Student: The target is the ribonuclease P protein component from Candidatus Giovannonibacteria.

Target sequence: MLPSKFRLKGAQKPLIFQRARTYASKLFLLRLGQLSPGEESKFAFVVGSKKVKKAVVRNKIKRRAREIIRKKLPFIKKGNFAIFIFTADCAKATFKDMEGEICAALEKAKLV

Starting minibinder: QSVDELIDEILAFFKAYGGDDKETKELEKELQEIKANAKGKEGERKAIRKLRKILMKLTMGILLENENDDQ

Co-folded model of the target and the binder:
């Protein structure tokens, strides 16, 4: 379970989203931007209902992503936000596939 | 960041969340009109600001909608 202090909310100050960068993966897009230095990094895990229509499947993807990030938290730099937008291919991906892609994206984005 | 790069980002983000081909084509037409109306250095700067605002609003909307789905 990912504690709420690490969860990104849509009620953030809008300006943080204007200069965010986007990284592509086989299983998701990652939108990365900055918060205040020293602030805890915050994460959102998004699955579009048009792409993955069954809620139980969307919730499974999000639960797995939260667990992967929770395990990596001690190694993740502070002061960032990250939005993962998962593709429909994630519904067929294994946990290890998701873990590999998320970890590779964190390294490429220099969050770890 | 260029006007073209911002347009590509907006479209990729929209498609990833759930935009179908028709909606994406309509959005692309709107974004290309912004590019086409950008004249000179000041026009390009205004276009970049407008495109960043669109991407910002799309991001906020997706996050709010996703928060409802998490409940």
């Amino acid at each position: 379970m990912l504690p709420s202090k690490f969860r990104l909310k849509g009620a953030q100050k809008p300006l943080i989203f204007q200069r965010a960068r986007t990284y592509a993966s086989k299983l998701f897009l990652l939108r990365l931007g900055q918060l205040s230095p020293g602030e805890e990094s915050k994460f959102a895990f998004v699955v579009g209902s048009k792409k993955v229509k069954k809620a139980v499947v969307r919730n499974k993807i999000k639960r797995r992503a939260r667990e992967i990030i929770r395990k990596k938290l001690p190694f993740i730099k502070k002061g960032n936000f990250a939005i993962f937008i998962f593709t429909a291919d994630c519904a067929k991906a294994t946990f290890k596939d998701m873990e590999g892609e998320i970890c590779a994206a964190l390294e490429k984005a220099k969050l770890v | 960041q260029s006007v073209d790069e911002l347009i590509d980002e907006i479209l990729a983000f929209f498609k990833a969340y759930g935009g179908d081909d028709k909606e994406t084509k309509e959005l692309e037409k709107e974004l290309q009109e912004i590019k086409a109306n950008a004249k000179g250095k000041e026009g390009e700067r205004k276009a970049i600001r407008k495109l960043r605002k669109i991407l910002m609003k799309l991001t906020m909307g997706i996050l709010l909608e996703n928060e409802n789905d998490d409940q």

Tutor: All structures and binding effects here come from computational prediction, not from laboratory measurement.

Student: Would K53M in the binder's third helix be a gain or a loss for binding?

Tutor: Neither one, by prediction. K53 has no steady target contact, and methionine only grazes target Q18, so the starting design remains the parent.

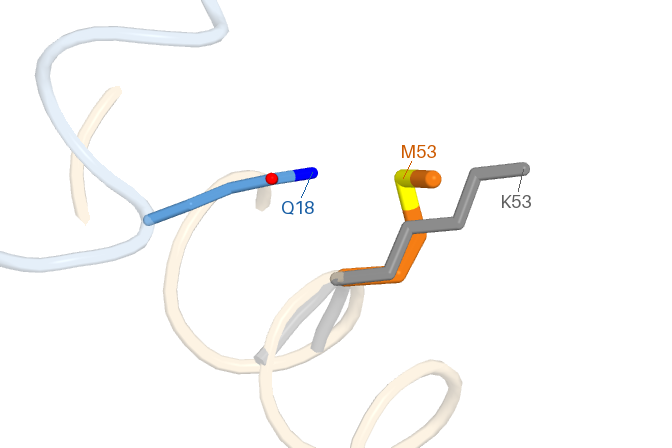
K53M beside target Q18, with the old side chain gray, the new one orange and the target blue. These views use one predicted model apiece and draw its polar contacts as dashes; the text goes by what most predictions agree on, which may be fewer bonds.

Student: Evaluate I62N with L63R, also in helix 3: better binder, worse, or equivalent?

Tutor: A far worse binder, as modelled. I62 rests on target V46, and L63 nestles among target L8, G10, F17 and I83. With the substitutions, no reliable bound arrangement emerges. Polar and charged groups probably suit this greasy patch poorly, though I can't separate their effects.

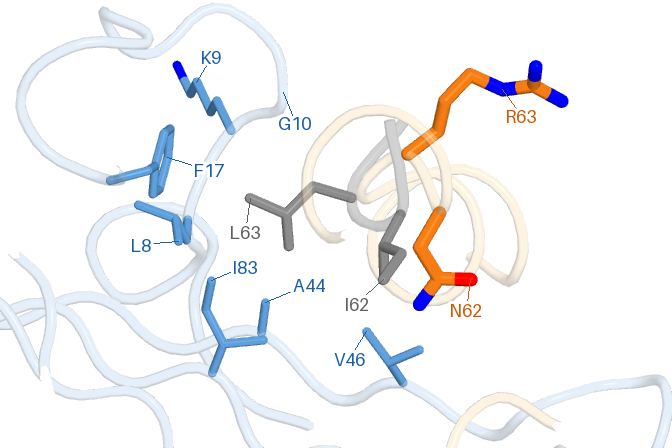
I62N and L63R near target L8, F17, V46 and I83.

Student: Assume E9R, Y17I, N66P and E67A are introduced. Is binding predicted to drop?

Tutor: Yes, steeply. In helix 1, E9 touches target T22, and Y17 lies against target V46 and G48. In helix 3, N66 and E67 hydrogen-bond to the target backbone at F45 and G10, respectively. The new design's placement is too uncertain to read contacts from. Proline may disrupt the helix, but any of the four could contribute.

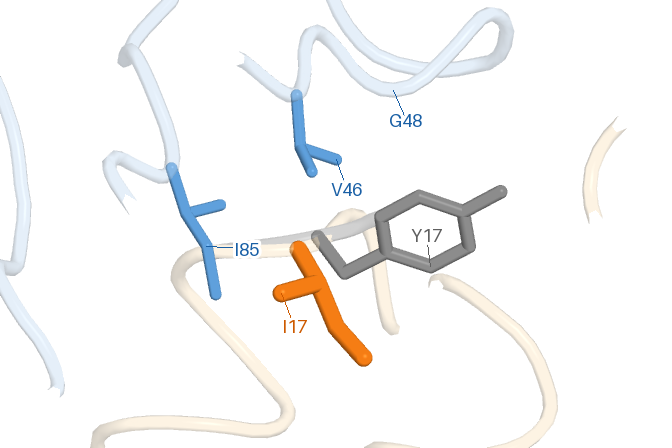
Y17I, laid onto the parent's pose, near target V46, G48 and I85.

Student: Should A12V with F13Y go into affinity maturation?

Tutor: No; the pair is predicted to undermine binding badly. V12 sits more snugly on target L29 than alanine does. Y13 keeps phenylalanine's contacts with target R31 and I85, reaches L29 and hydrogen-bonds to T22. Binder E67 loses target K9, but the contacts mostly grow and don't explain the drop.

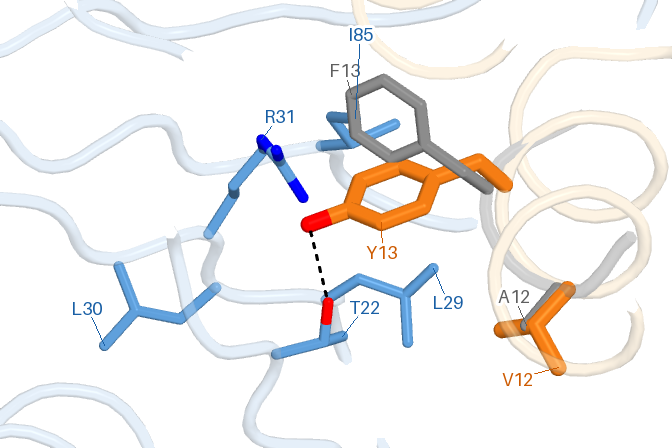
A12V and F13Y against target T22, L29, R31 and I85.

Student: Would the binder bind better or worse after K15H?

Tutor: Neither; it should be similar in the model. Both residues make a backbone hydrogen bond with target K51, which plausibly depends little on side-chain identity. The parent keeps K15.

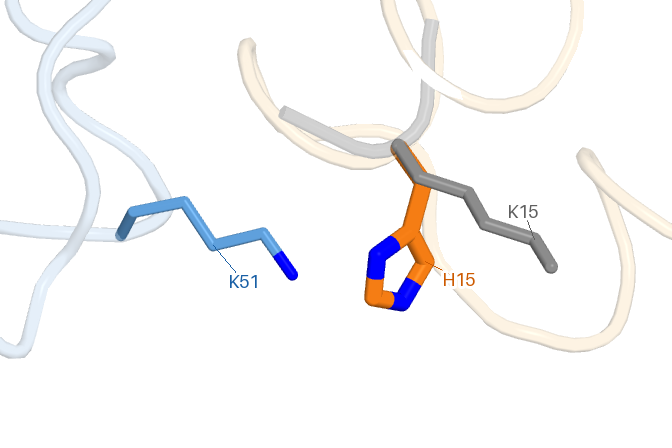
K15H next to target K51.

Student: Give a verdict on E9K with A12K: tighter, looser, or the same?

Tutor: Looser, the prediction says. Position 9 still touches target T22, and position 12 still just brushes target L29. With contacts unchanged, I suspect charge: two new lysines approach a target rich in basic residues, including nearby R31.

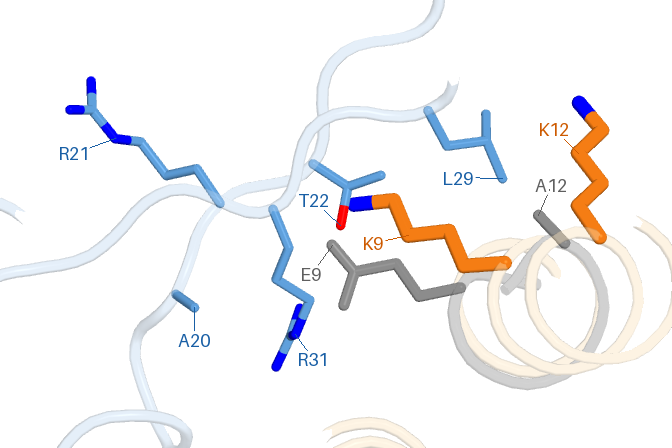
E9K and A12K near target R21, T22, L29 and R31.

Student: Is L55Y in helix 3 a gain or a loss?

Tutor: Neither is predicted. Tyrosine leans on target R31 as leucine does and adds a hydrogen bond to target T22. That bond may merely replace one to water. The parent stands.

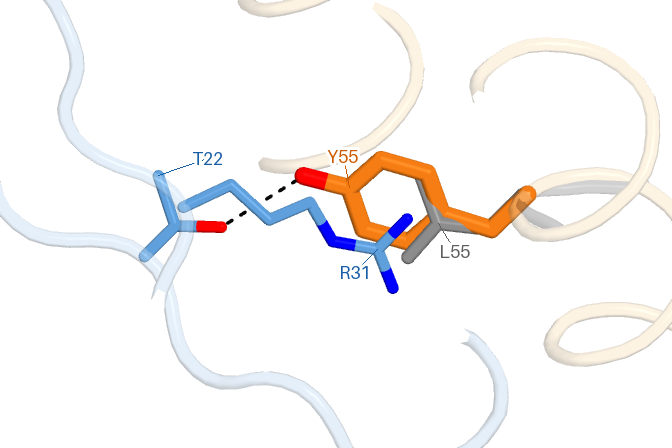
L55Y with target T22 and R31.

Student: How do you evaluate L63F?

Tutor: As a much worse binder, computationally. Phenylalanine keeps target L8 and G10 but trades F17 and I83 for K9 and A44. Binder L64 and E67 also lose their packing on target G10 and K9, respectively. The rigid ring apparently cannot settle where leucine fits, so being hydrophobic is not enough.

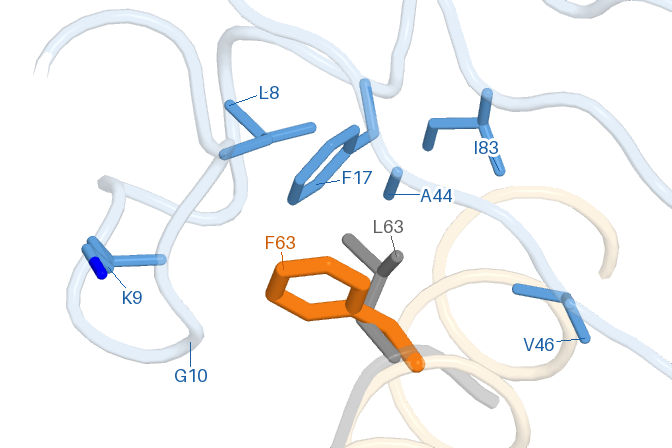
L63F among target L8, K9, G10, F17, A44 and I83.

Student: Suppose T59M goes in. Is binding expected to drop?

Tutor: No, it's predicted to rise. Threonine touches target F17 and hydrogen-bonds to target R31. Methionine gives up that bond but packs against F17, R31 and I83, so a longer, flexible nonpolar chain seems to fill this spot better. Elsewhere, binder E9 gains a salt bridge with target R31, and binder F13 reaches target T22 and L29. This design becomes the parent.

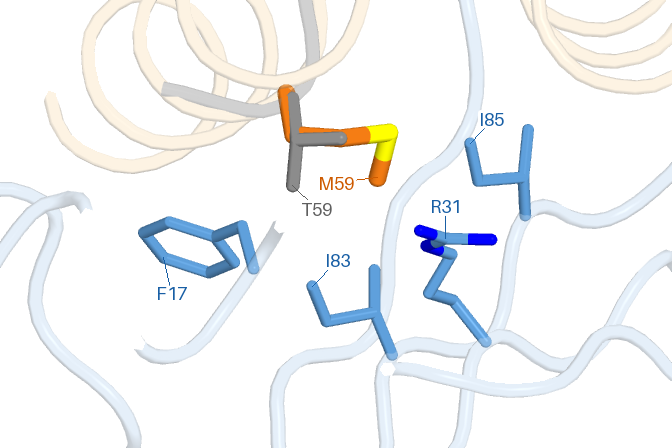
T59M with target F17, R31, I83 and I85.

Student: Should N37K with L55M be taken forward?

Tutor: Yes; the pair seems to boost predicted binding, and both join the parent. Position 37, in helix 2, has no steady target contact either way, and M55 lies against target R31 just as leucine does. The contacts reveal neither the reason nor which substitution matters.

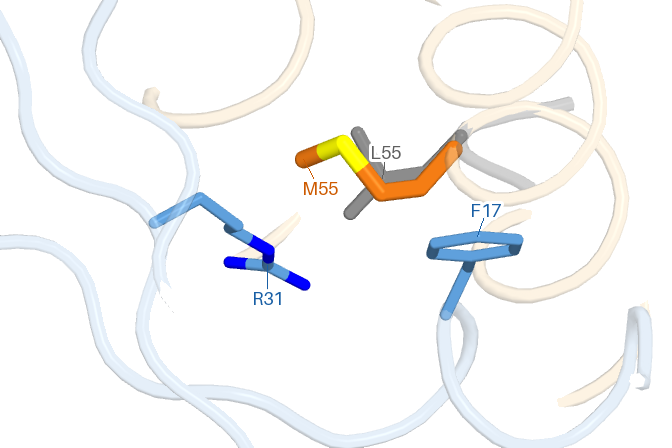
L55M near target F17 and R31.

Student: Is binding better or worse after F13V, A16V, K57F and E65A?

Tutor: Better, according to the model. The smaller V13 lets go of target T22 and L29 but keeps R31 and I85. One turn along, V16 extends alanine's contact with target L29 to I85 and T87, and binder M59 now reaches target I85 too. Binder K15 loses its backbone bond, while positions 57 and 65 stay off the interface. The valines may share this strand surface more comfortably, but no substitution is tested alone. All four enter the parent.

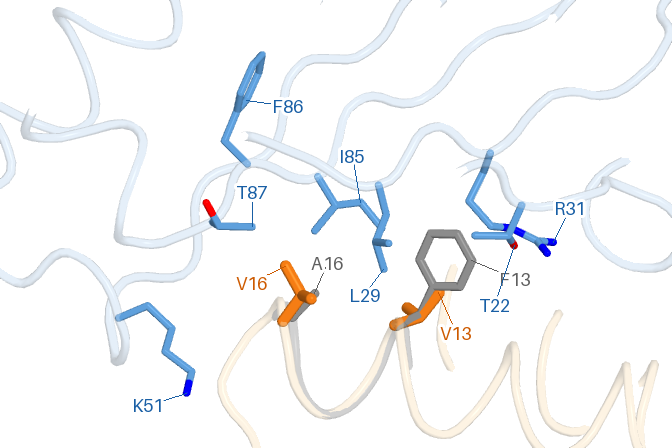
F13V and A16V facing target T22, L29, R31, I85 and T87.

Student: What's the verdict on E9K with N66D?

Tutor: Looser predicted binding. K9 still touches target T22 but forfeits the salt bridge with target R31. D66 swaps asparagine's hydrogen bond to the target's F45 backbone for one to V47. It also forms a salt bridge with target K62, while binder D69 loses its own. That looks like an exchange at one end and a lost attraction at the other.

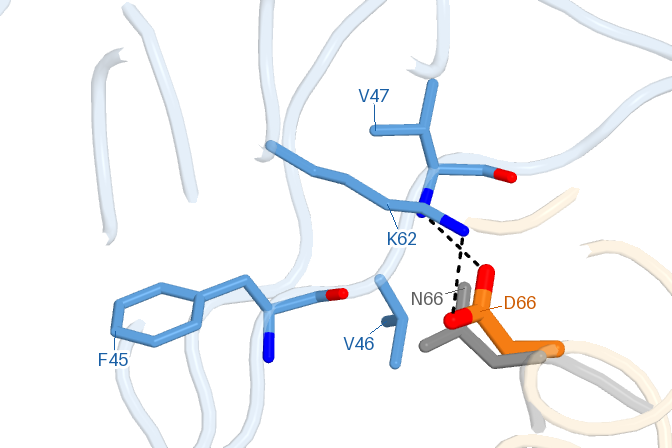
N66D beside target F45, V46, V47 and K62.

Student: Would T24I with K39E be a gain or a loss?

Tutor: Neither one, as computed. Position 24 in helix 2 and position 39 in a loop make no steady target contact before or after, which probably explains it. The parent is unchanged.

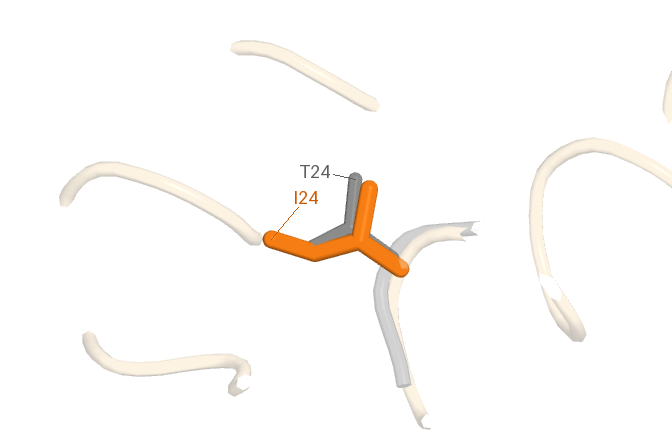
T24I, with no target residue close enough to draw.

Student: Evaluate E5I with E9Y in helix 1.

Tutor: A worse binder, by prediction. E5 skims target R21, while isoleucine makes no steady contact, and binder Q1 also loses R21. Y9 keeps target T22 but cannot form the salt bridge with target R31. Removing two acids near arginines likely costs attraction.

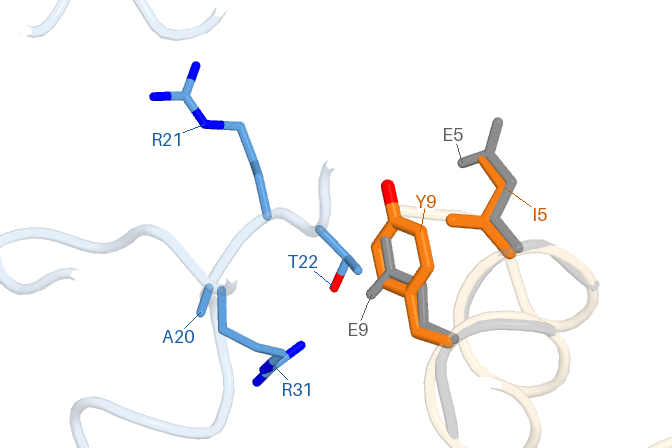
E5I and E9Y near target R21, T22 and R31.

Student: Assume N66V and D70V. Does predicted binding drop?

Tutor: Yes, it drops. N66 touches target V46 and hydrogen-bonds to target K62 and the F45 backbone, while D70 forms salt bridges with target K62 and R66. Neither valine holds any steady contact, so this region appears to need polar partners.

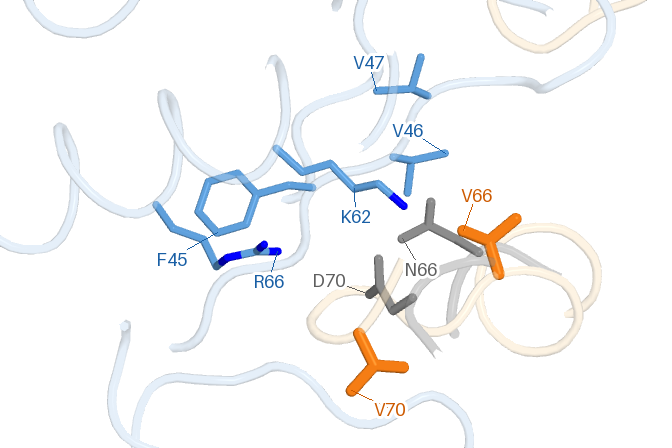
N66V and D70V near target F45, V46, K62 and R66.

Student: Should Y17E go into affinity maturation?

Tutor: No; it is expected to weaken binding. Tyrosine covers target V46 and G48, whereas glutamate barely reaches them or target K50, K51 and I85. Binder E23 also loses its salt bridge with target K50. Even near lysines, an acid seems a poor replacement for the ring.

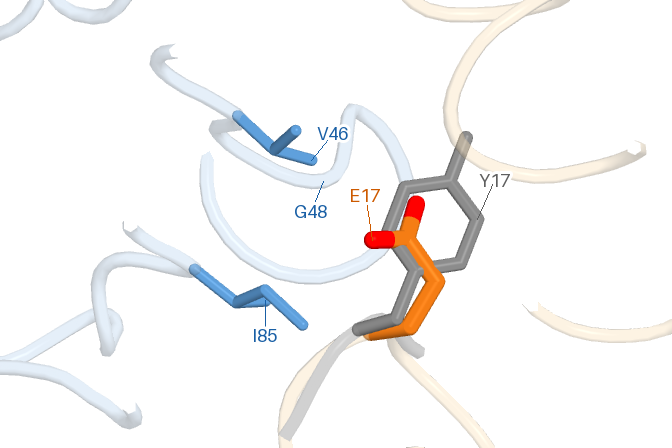
Y17E with target V46, G48 and I85.

Student: Which design is best overall?

Tutor: The one carrying F13V, A16V, N37K, L55M, K57F, T59M and E65A. It is predicted to bind far better than the starting design, with a confidently modelled interface.

Final sequence: QSVDELIDEILAVFKVYGGDDKETKELEKELQEIKAKAKGKEGERKAIRKLRKIMMFLMMGILLANENDDQ

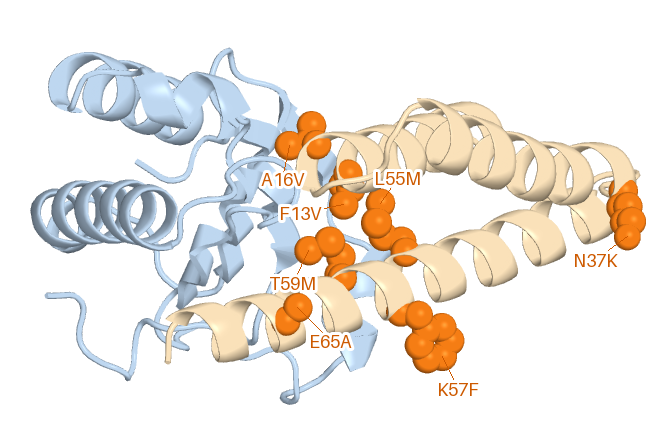
The final complex, target pale blue and binder pale orange, with side chains that differ from the start as orange spheres.

Student: So what does this target want from a binder?

Tutor: The predictions favor a well-fitted nonpolar center. In helix 3, that means methionine at 59 and leucine at 63 against target F17 and I83, flanked by M55, M56, M60 and I62. In helix 1, they favor tyrosine at 17 over target V46 and G48 and, as part of a group of changes, valines at 13 and 16 on target I85.

Around that center, they favor polar partners for the basic target: E9 for target R31, N66 for the target backbone, and D69 and D70 for target R58, K62 and R66.

They disfavor phenylalanine at 63 and glutamate at 17. From combined substitutions, they also caution against polar residues at 62 and 63, valine at 12 with tyrosine at 13, replacing E9, and stripping the polar groups from 66 and 70.